# A Computed Minibinder Interface on an AsnC Family Transcriptional Regulator

The target is an AsnC family transcriptional regulator from Psychrobacter.

Target sequence: MKTPDLLDNFDKEILRTLQEDNKTSLKLLSEKVCLSIASVQRRIKKMEDSGVISTNTAVVDPIKIGKLITIVVEIHIEKSHSSKMDELKKSFSEPPIQQCYYVTGDADFILILVVSSMEEYSVIRKELFYDNPNIKWFRTMIVMDRVKSTLHQLI

Starting binder sequence: MKYFLEFIVLVYKDGDEASKEALEFFFEMAEDAYRQVNKDGDYKLQIREEELEDGYVRASAFVYKKDQEEFAKSLQQ

In silico complex, binder last:
């Protein structure tokens, strides 16, 4: 690879701008970073092809679509069931799980769910947690305030 | 299999409407979890409210199988 995975300052400024507004035109980007439109376009394409820009998607505000309740779940597995780890990761990789982290510390997984009602969570809790024999116990925490919830990277 | 602590930390001052709604939601969720699993009377629901300094209240719910009471109590420490 002739261009290493390292980003130069032009790439970083392009990324900062696109994280604020992904519809920023090539013309405005070109003016902002002081590169030709062709150079900006080539850099963006390279970052997309390499996976530095992993996706180009709309970010939806869950409140605006009626998903009013954010829930954090701590998962604690049965230690005798540690051979079932891949099965657990697979089950937690599907909707309705929004985020799943396999963590160090007392809990084994931290899950984030966003739901529209207590009834929706009640179904999820039974099907994914209570009925799962690999889970020893779990803790549900209701988010009182989404102080900050973003996937932006500091560049 | 074994069950199941739900823990909700509520931080509220005296009785504003948001605090009341959150506490009602907490109790409804705890009762729902208990009813969902307690088909044969094998489970216990324990609710703990702790008034903190400055008038805040922490509410916790513990739903667990009765034969695991010592384990469940260790989590309340």
């Amino acid at each position: 690879m002739k261009t290493p995975d390292l980003l130069d300052n032009f790439d970083k400024e392009i990324l900062r701008t696109l994280q604020e507004d992904n519809k920023t035109s090539l013309k405005l980007l070109s003016e902002k970073v002081c590169l030709s439109i062709a150079s900006v376009q080539r850099r963006i394409k390279k970052m997309e092809d390499s996976g530095v820009i992993s996706t180009n998607t709309a970010v939806v505000d869950p409140i605006k679509i009626g998903k009013l309740i954010t829930i954090v779940v701590e998962i604690h597995i049965e230690k005798s069931h540690s051979s079932k780890m891949d099965e657990l990761k697979k089950s937690f990789s599907e909707p309705p799980i929004q985020q799943c982290y396999y963590v160090t510390g007392d809990a084994d997984f931290i899950l984030i769910l966003v739901v529209s009602s207590m009834e929706e969570y009640s179904v999820i809790r039974k099907e994914l947690f209570y009925d799962n024999p690999n889970i020893k116990w779990f803790r549900t925490m209701i988010v009182m305030d989404r102080v900050k919830s973003t996937l932006h990277q500091l560049i | 299999m074994k069950y199941f602590l739900e823990f909700i930390v509520l931080v509220y001052k005296d009785g504003d409407e948001a605090s009341k709604e959150a506490l009602e939601f907490f109790f409804e969720m705890a009762e729902d979890a208990y009813r969902q699993v307690n088909k044969d009377g094998d489970y216990k629901l324990q609710i703990r409210e702790e008034e903190l300094e400055d008038g805040y209240v922490r509410a916790s719910a513990f739903v667990y199988k009765k034969d695991q009471e010592e384990f469940a109590k260790s989590l309340q420490q």

The structures and binding effects described here are all computed estimates, and only experiments could confirm them.

## Strand 1 and the polar side of helix 1

The first step is the substitution I8->R on strand 1 of the binder. In the starting design, I8 rests against the target's I142, a nonpolar contact. Arginine is longer and carries a positive charge. The short version for I8->R: likely worse binding. The starting design remains the current lead. The model does not settle on a placement for R8, so no new contact can be described. A plausible reason is that a charged side chain is poorly matched to the nonpolar surface of I142.

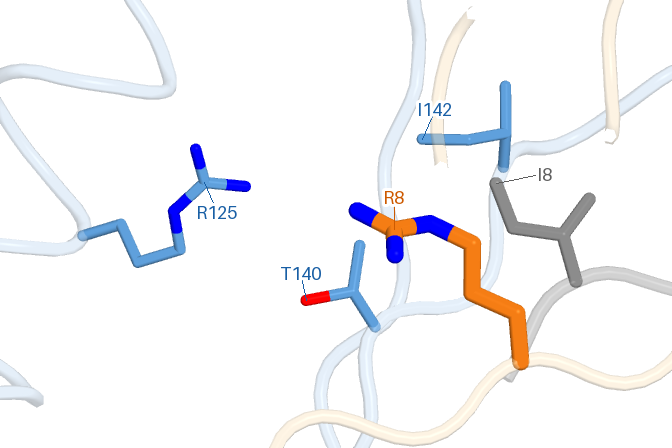
Close-up of I8->R with target residues R125, T140 and I142; the old side chain is gray, the new one orange and the target blue. Dashes in these pictures mark polar contacts in a single prediction; only those that persist from model to model count as bonds in the text.

The next step is D32->T on helix 1. D32 hydrogen-bonds to the target's S122 and forms a salt bridge with its R125. Threonine is still polar but has no charge. From what the model says, D32->T likely diminishes binding, and the current lead is unchanged. The position of T32 is left uncertain. The likely cost is the negative charge facing R125, which threonine cannot replace.

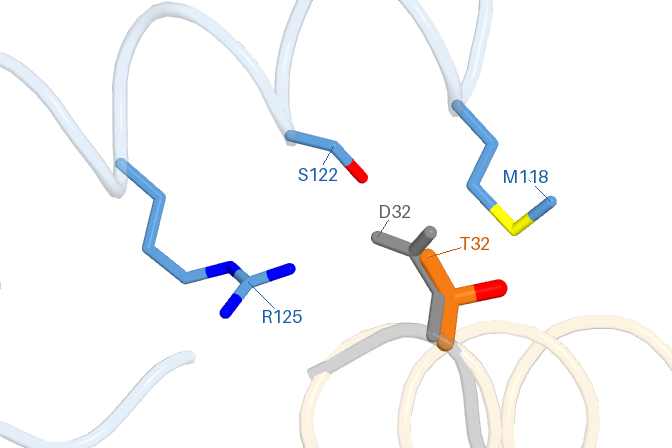
Close-up of D32->T with target residues M118, S122 and R125.

L5->V returns to strand 1. L5 lies against the target's W137, while its backbone pairs with that of F138. Valine is a smaller nonpolar residue. The binding outlook for L5->V is likely positive, and the variant becomes the current lead. V5 keeps the backbone hydrogen bond but gives up the W137 contact. Nearby, the binder's E6 gains a hydrogen bond to T140 and a contact with F138, and F7 now reaches W137; Y43 loses its hydrogen bond to Y130. The smaller side chain may let its neighbors settle better, though the contacts do not prove it.

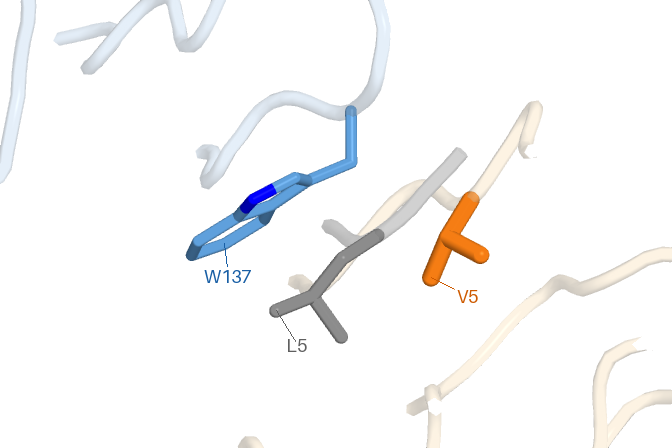
Close-up of L5->V, with the old binder laid onto the new pose, and target residue W137.

## Helix 1 and the N-terminal segment

This step pairs Y12->K on strand 1 with F25->A on helix 1. Y12 has no steady contact with the target. F25 sits among I69, M118 and I142, three nonpolar target residues. Set against the current lead, the Y12->K, F25->A variant is predicted to be the inferior binder, and it is not carried forward. K12 still makes no steady contact, and A25 makes none either. The binder also shifts its pose, losing the contacts of F7 with W137 and of E6 with F138. Loss of nonpolar bulk at position 25 is a reasonable suspect, but the two substitutions are not separated.

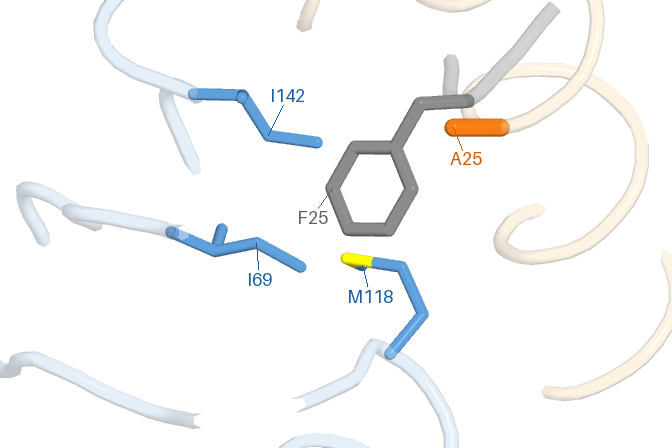
Close-up of F25->A with target residues I69, M118 and I142.

Four substitutions now come together near the N-terminus: F4->L, V5->N, E6->W and V9->F. F4 touches F129, Y130 and F138. V5 contributes its backbone hydrogen bond with F138. E6 bridges to R125, hydrogen-bonds to T140 and touches F138. V9 lies against R139 and pairs through its backbone with T140 and I142. The F4->L, V5->N, E6->W, V9->F variant is a drop, with far worse predicted binding, so the current lead stays. None of the four new side chains has a reliable placement. Replacing E6 removes a negative charge that faces R125, which may contribute, but the step cannot say which change matters most.

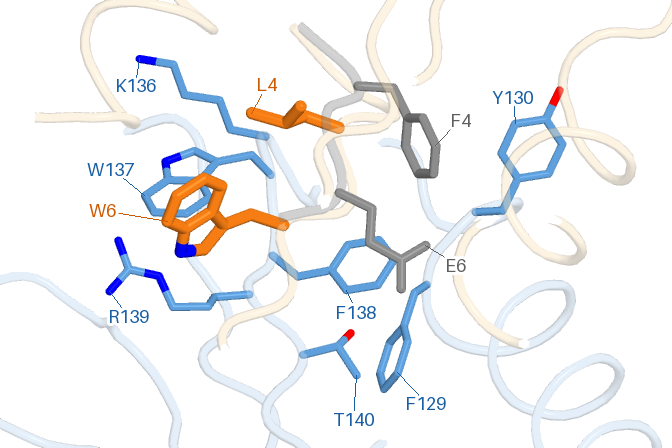
Close-up of E6->W and F4->L, with the variant laid onto the earlier design's pose, and target residues F129, Y130, K136, W137, F138, R139 and T140.

On helix 1, A18->G is combined with F26->Q. A18 makes only slight contact with the target's M144, whereas F26 lies against I142. Regarding the target, the A18->G, F26->Q variant is predicted to be a far worse binder than the current lead, which is retained. Neither new residue is placed with any certainty. Glutamine puts a polar group where an aromatic ring met nonpolar I142, a likely handicap, although the glycine may also play a part.

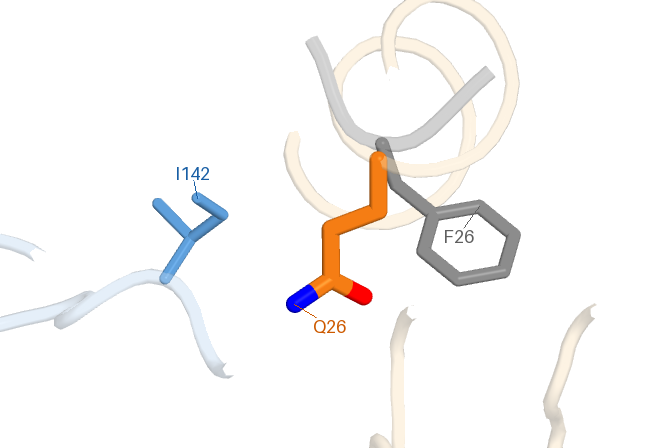
Close-up of F26->Q with target residue I142.

## The N-terminal loop and strand 1

K2->Q in the loop is tested with I8->A on strand 1. K2 only grazes the target's E78, and I8 now leans on T140. The short version for K2->Q, I8->A: likely far worse binding. The current lead stands. Q2 actually gains contacts, touching Y130 and hydrogen-bonding to the backbones of F129 and N132. A8, however, has only a slight contact with T140, V5 loses its backbone hydrogen bond with F138, and E6 loses its contacts with F138 and T140. The new loop contacts apparently do not compensate for this weakened strand, but neither substitution can be blamed alone.

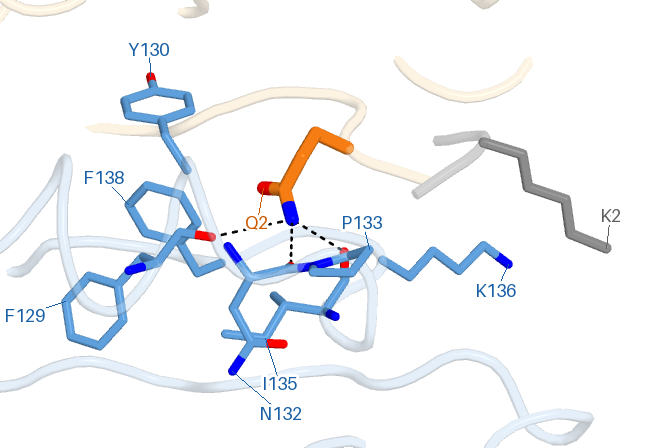
Close-up of K2->Q, with the old binder laid onto the new pose, and target residues F129, Y130, N132, P133, I135, K136 and F138.

The next step joins Y3->K, E6->K, V11->A and Q36->D. Y3 touches K136. E6 holds the salt bridge with R125, the hydrogen bond to T140 and a contact with F138. V11 lightly meets M144. Q36, on helix 1, touches K126 and hydrogen-bonds to both the side chain and the backbone of S122. From what the model says, Y3->K, E6->K, V11->A, Q36->D likely diminishes binding by a large margin, and the variant is set aside. None of the new side chains is confidently positioned. Lysine at position 6 reverses the charge opposite R125, so repulsion is a plausible contributor to the combined loss.

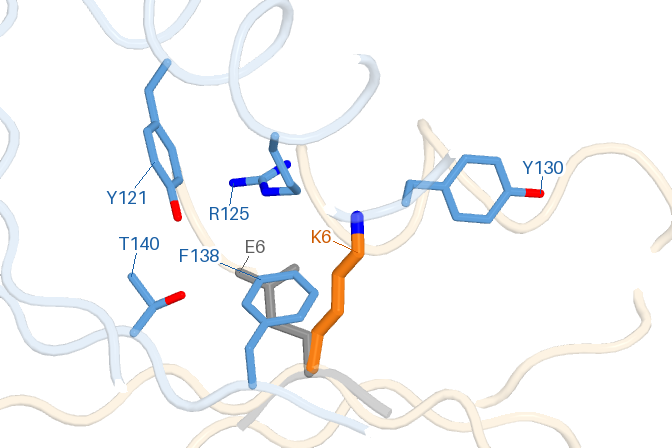
Close-up of E6->K, with the variant laid onto the earlier design's pose, and target residues Y121, R125, Y130, F138 and T140.

M1->G and F7->E are tried together. M1 touches P133 from the loop. F7 lies against W137 and R139, and its backbone pairs with F138 and T140. The binding outlook for M1->G, F7->E is likely positive, and both substitutions enter the current lead. G1 has no steady contact. E7 loses W137 but keeps both backbone hydrogen bonds and its contact with R139, to which it adds a salt bridge. That pairing of opposite charges is the likeliest benefit, though the effect of M1->G is not isolated.

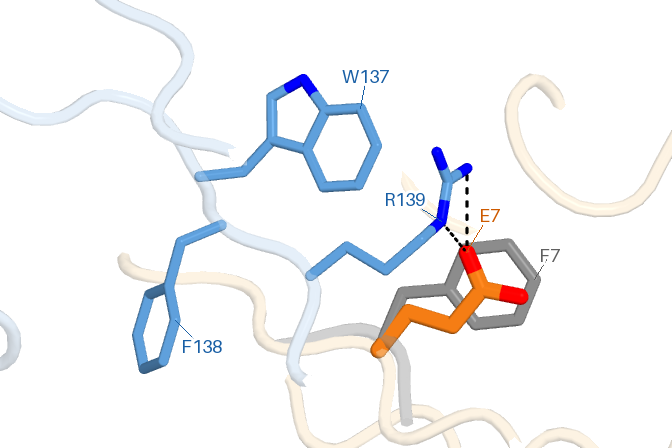
Close-up of F7->E with target residues W137, F138 and R139.

## Helix 1, strand 1 and helix 2

I8->Q, F25->W, M29->V and R58->W are made as a group. I8 has light contacts with R125, T140 and I142. F25 touches I69, M118 and I142; M29 touches Y121, T140 and I142. R58, on strand 3, places its positive charge near the target's R139. Set against the current lead, the I8->Q, F25->W, M29->V, R58->W variant is predicted to be far inferior, and the lead is kept. Q8 reaches T140, and W25 retains M118 and I142 but not I69. V29 touches only M118, and W58 nothing steadily. The smaller side chain at position 29 leaves less nonpolar contact, one possible cause among four changes.

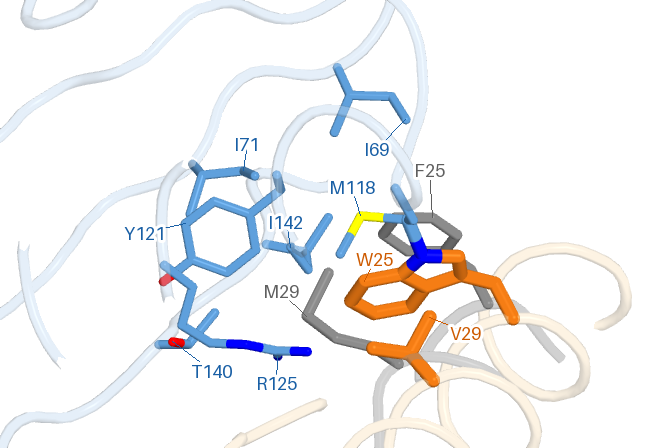
Close-up of M29->V and F25->W with target residues I69, I71, M118, Y121, R125, T140 and I142.

E7->R on strand 1 is paired with L75->N on helix 2. E7 has its salt bridge with R139 and backbone hydrogen bonds with F138 and T140, while L75 lies against W137. The E7->R, L75->N variant is a drop, with far worse predicted binding, and the current lead persists. R7 keeps the backbone pairing and touches W137, but now sets a positive charge beside R139. N75 has only slight contacts with W137 and R139. Like charges at position 7 probably hurt, while the loss of the nonpolar leucine may add to the damage.

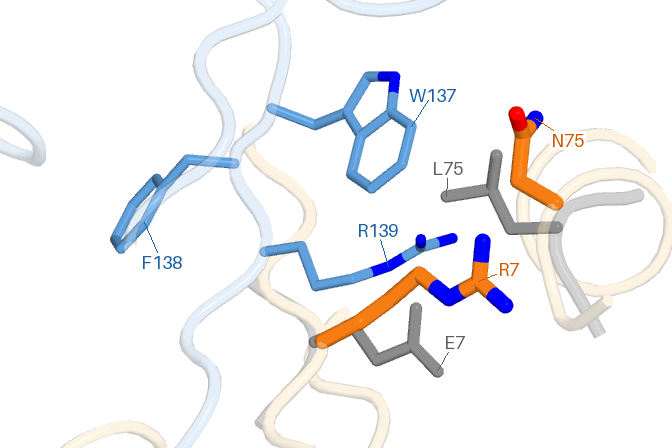
Close-up of E7->R and L75->N with target residues W137, F138 and R139.

## The N-terminal loop and the face of helix 1

This step changes two loop residues, Y3->P and F4->L, and two on helix 1, F25->L and M29->F. Y3 hydrogen-bonds to E78 and touches K136; F4 meets Y130 and F138. F25 contacts I69, M118 and I142, and M29 contacts Y121, T140 and I142. Regarding the target, the Y3->P, F4->L, F25->L, M29->F variant is predicted to be a better binder than the current lead, and it takes over that role. P3 meets F129, Y130, I135 and F138, while L4 touches K136 and hydrogen-bonds to its backbone through its own. L25 keeps only I69, but F29 reaches I71 and M118 as well as the earlier three residues. The broader aromatic contact at position 29 may help, but the gain belongs to the group.

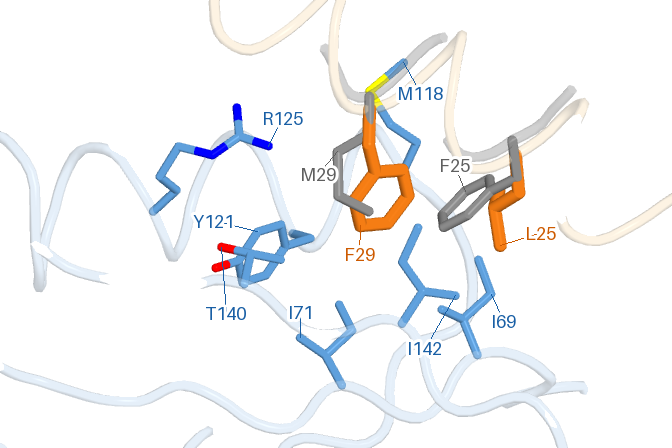
Close-up of M29->F and F25->L with target residues I69, I71, M118, Y121, R125, T140 and I142.

L25->F is then tested alone in the presence of F29. L25 touches I69, and phenylalanine is bulkier. The short version for L25->F: likely far worse binding. L25 stays in the current lead. F25 finds no steady target contact, and D32 loses its contact with M118. The larger ring may be hard to accommodate now that F29 is present, which would fit with phenylalanine having been tolerated here beside M29.

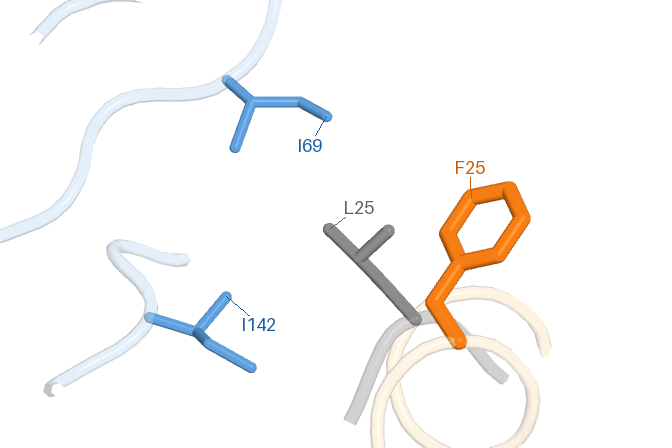
Close-up of L25->F with target residues I69 and I142.

Q36->I exchanges a polar side chain for a nonpolar one further along helix 1. Q36 hydrogen-bonds to S122, to the backbone of S122 and to R125, and also touches K126 and Y130. From what the model says, Q36->I likely has no real effect on binding, and Q36 is retained. I36 keeps K126 and Y130 but makes none of the hydrogen bonds. E6 gains contacts with R125 and Y130, and the backbone of F29 gains a hydrogen bond to R125. These gains may offset the lost polar contacts.

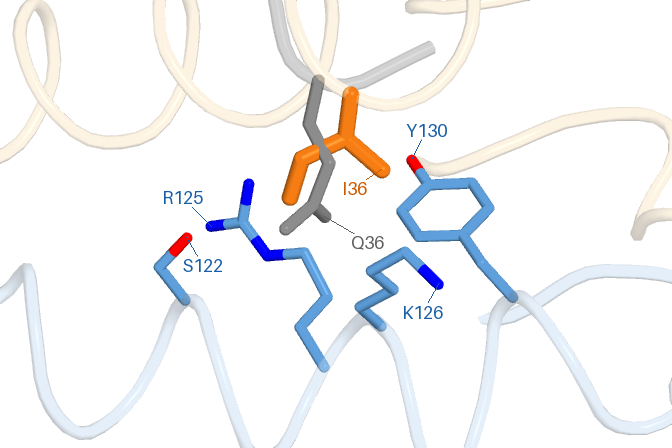
Close-up of Q36->I with target residues S122, R125, K126 and Y130.

## Strand 1, helix 1 and helix 2

V5->L and E6->D are neighbors on strand 1. V5 provides a backbone hydrogen bond with F138. E6 bridges to R125, hydrogen-bonds to Y130 and T140, and touches F138. The binding outlook for V5->L, E6->D is likely negative, and the current lead is unchanged. L5 regains W137 and keeps the backbone bond. D6 holds on to Y130 and F138 but loses both R125 and T140. Aspartate has the same charge on a shorter side chain, so reach is a likely problem, though V5->L may contribute.

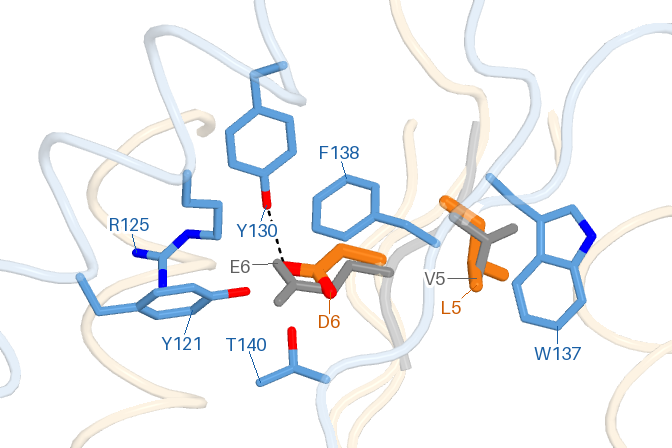
Close-up of E6->D and V5->L with target residues Y121, R125, Y130, W137, F138 and T140.

G1->A, E6->S, I8->V and V9->I form the next set. G1 is lightly placed near Y130, N132 and P133. E6 has the R125 salt bridge, hydrogen bonds to Y130 and T140, and contact with F138. I8 lightly meets T140 and I142; V9 touches R139 and pairs through its backbone with T140 and I142. Set against the current lead, the G1->A, E6->S, I8->V, V9->I variant is predicted to be far inferior and is not adopted. A1 grazes P133, and V8 keeps the same slight contacts as I8. I9 adds M141 but loses the backbone bond with I142. S6 touches Y130 and F138 without a charge for R125, a probable part of the combined loss.

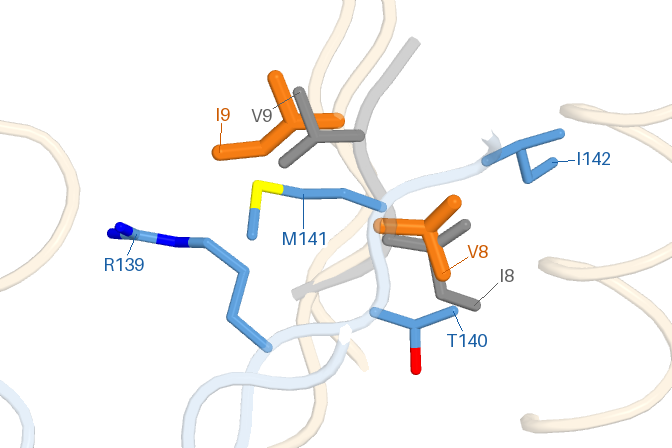
Close-up of V9->I and I8->V with target residues R139, T140, M141 and I142.

E7->I is combined with L75->M. E7 forms the salt bridge with R139 alongside its backbone bonds with F138 and T140, and L75 lies against W137. The E7->I, L75->M variant is a drop, with worse predicted binding, so the current lead remains. I7 keeps the backbone pairing and gains W137 but loses R139; M75 still meets W137. The missing negative charge near R139 is the likelier explanation, though not an isolated one.

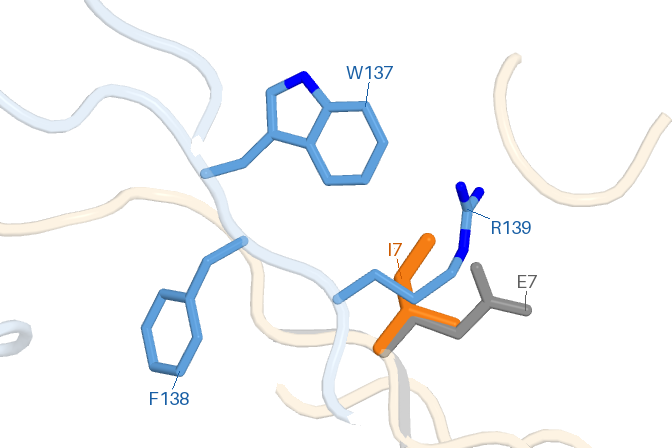
Close-up of E7->I with target residues W137, F138 and R139.

Four positions change together: V5->A, V11->I, D32->H and F71->I. V5 has its backbone bond with F138, and V11 a slight contact with M144. D32 touches M118, hydrogen-bonds to S122 and bridges to R125. F71, on helix 2, covers K136 and W137. Regarding the target, the V5->A, V11->I, D32->H, F71->I variant is predicted to be a far worse binder than the current lead, which is kept. A5 and I11 preserve the earlier contacts. H32 retains only M118, and I71 only grazes K136. Losing the negative charge opposite R125 is a likely contributor, as may be losing the aromatic ring near W137.

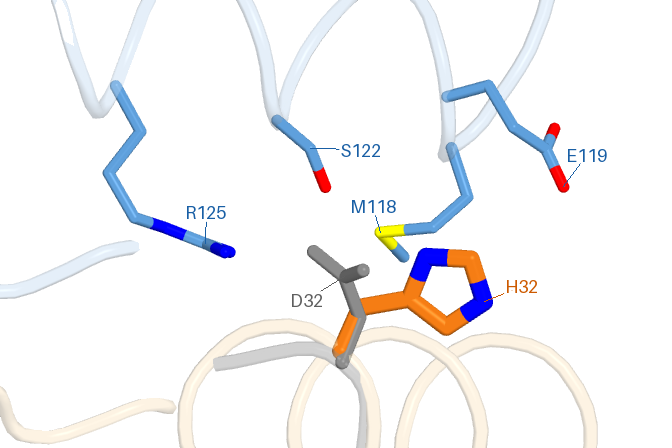
Close-up of D32->H with target residues M118, E119, S122 and R125.

## The final design

The best design overall is the one that carries M1->G, Y3->P, F4->L, L5->V, F7->E, F25->L and M29->F. It is predicted to bind far better than the starting design.

Final binder sequence: GKPLVEEIVLVYKDGDEASKEALELFFEFAEDAYRQVNKDGDYKLQIREEELEDGYVRASAFVYKKDQEEFAKSLQQ

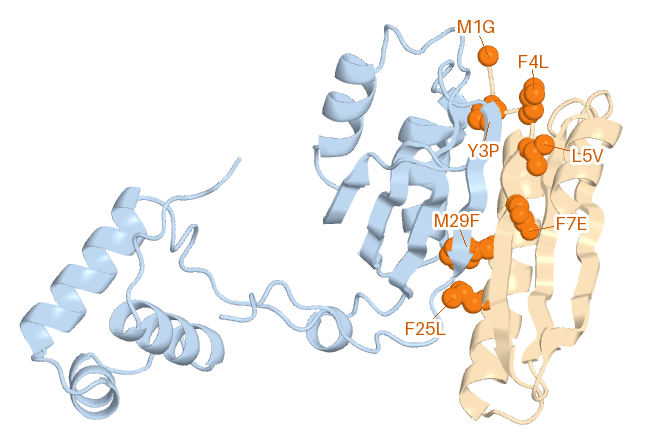
The whole final complex, with the target in pale blue, the binder in pale orange and the side chains that differ from the start shown as orange spheres.

## What this target wants from a binder

The predictions favor a strand 1 that pairs with the target's F138, T140 and I142 through its backbone while its side chains answer two positive charges. At position 6, glutamate suits R125; tryptophan, lysine, aspartate and serine all appear in losing combinations. At position 7, glutamate suits R139, whereas arginine and isoleucine accompany losses. Valine is favored over leucine at position 5 by a direct comparison in the starting design. Position 8 is best left as isoleucine: arginine alone is predicted to hurt, and alanine, glutamine and valine occur only in losing groups.

On helix 1, D32 should keep its negative charge for S122 and R125. Positions 25 and 29 need nonpolar side chains chosen as a pair: leucine with phenylalanine is favored, and phenylalanine at both is predicted to be much worse. F26 is best kept nonpolar against I142, though its polar replacement was tested only alongside another change. Position 36 is more forgiving, since glutamine and isoleucine are predicted to perform alike.

At the edges, P3 and L4 belong to a favorable group, but their separate value is unknown. On helix 2, F71 and L75 offer nonpolar cover for W137, and the losing combinations give no reason to replace them. The main things to avoid are positive charge facing R125 or R139, loss of the acidic residues that meet them, and polar or poorly sized side chains against the nonpolar patch around I69, M118 and I142.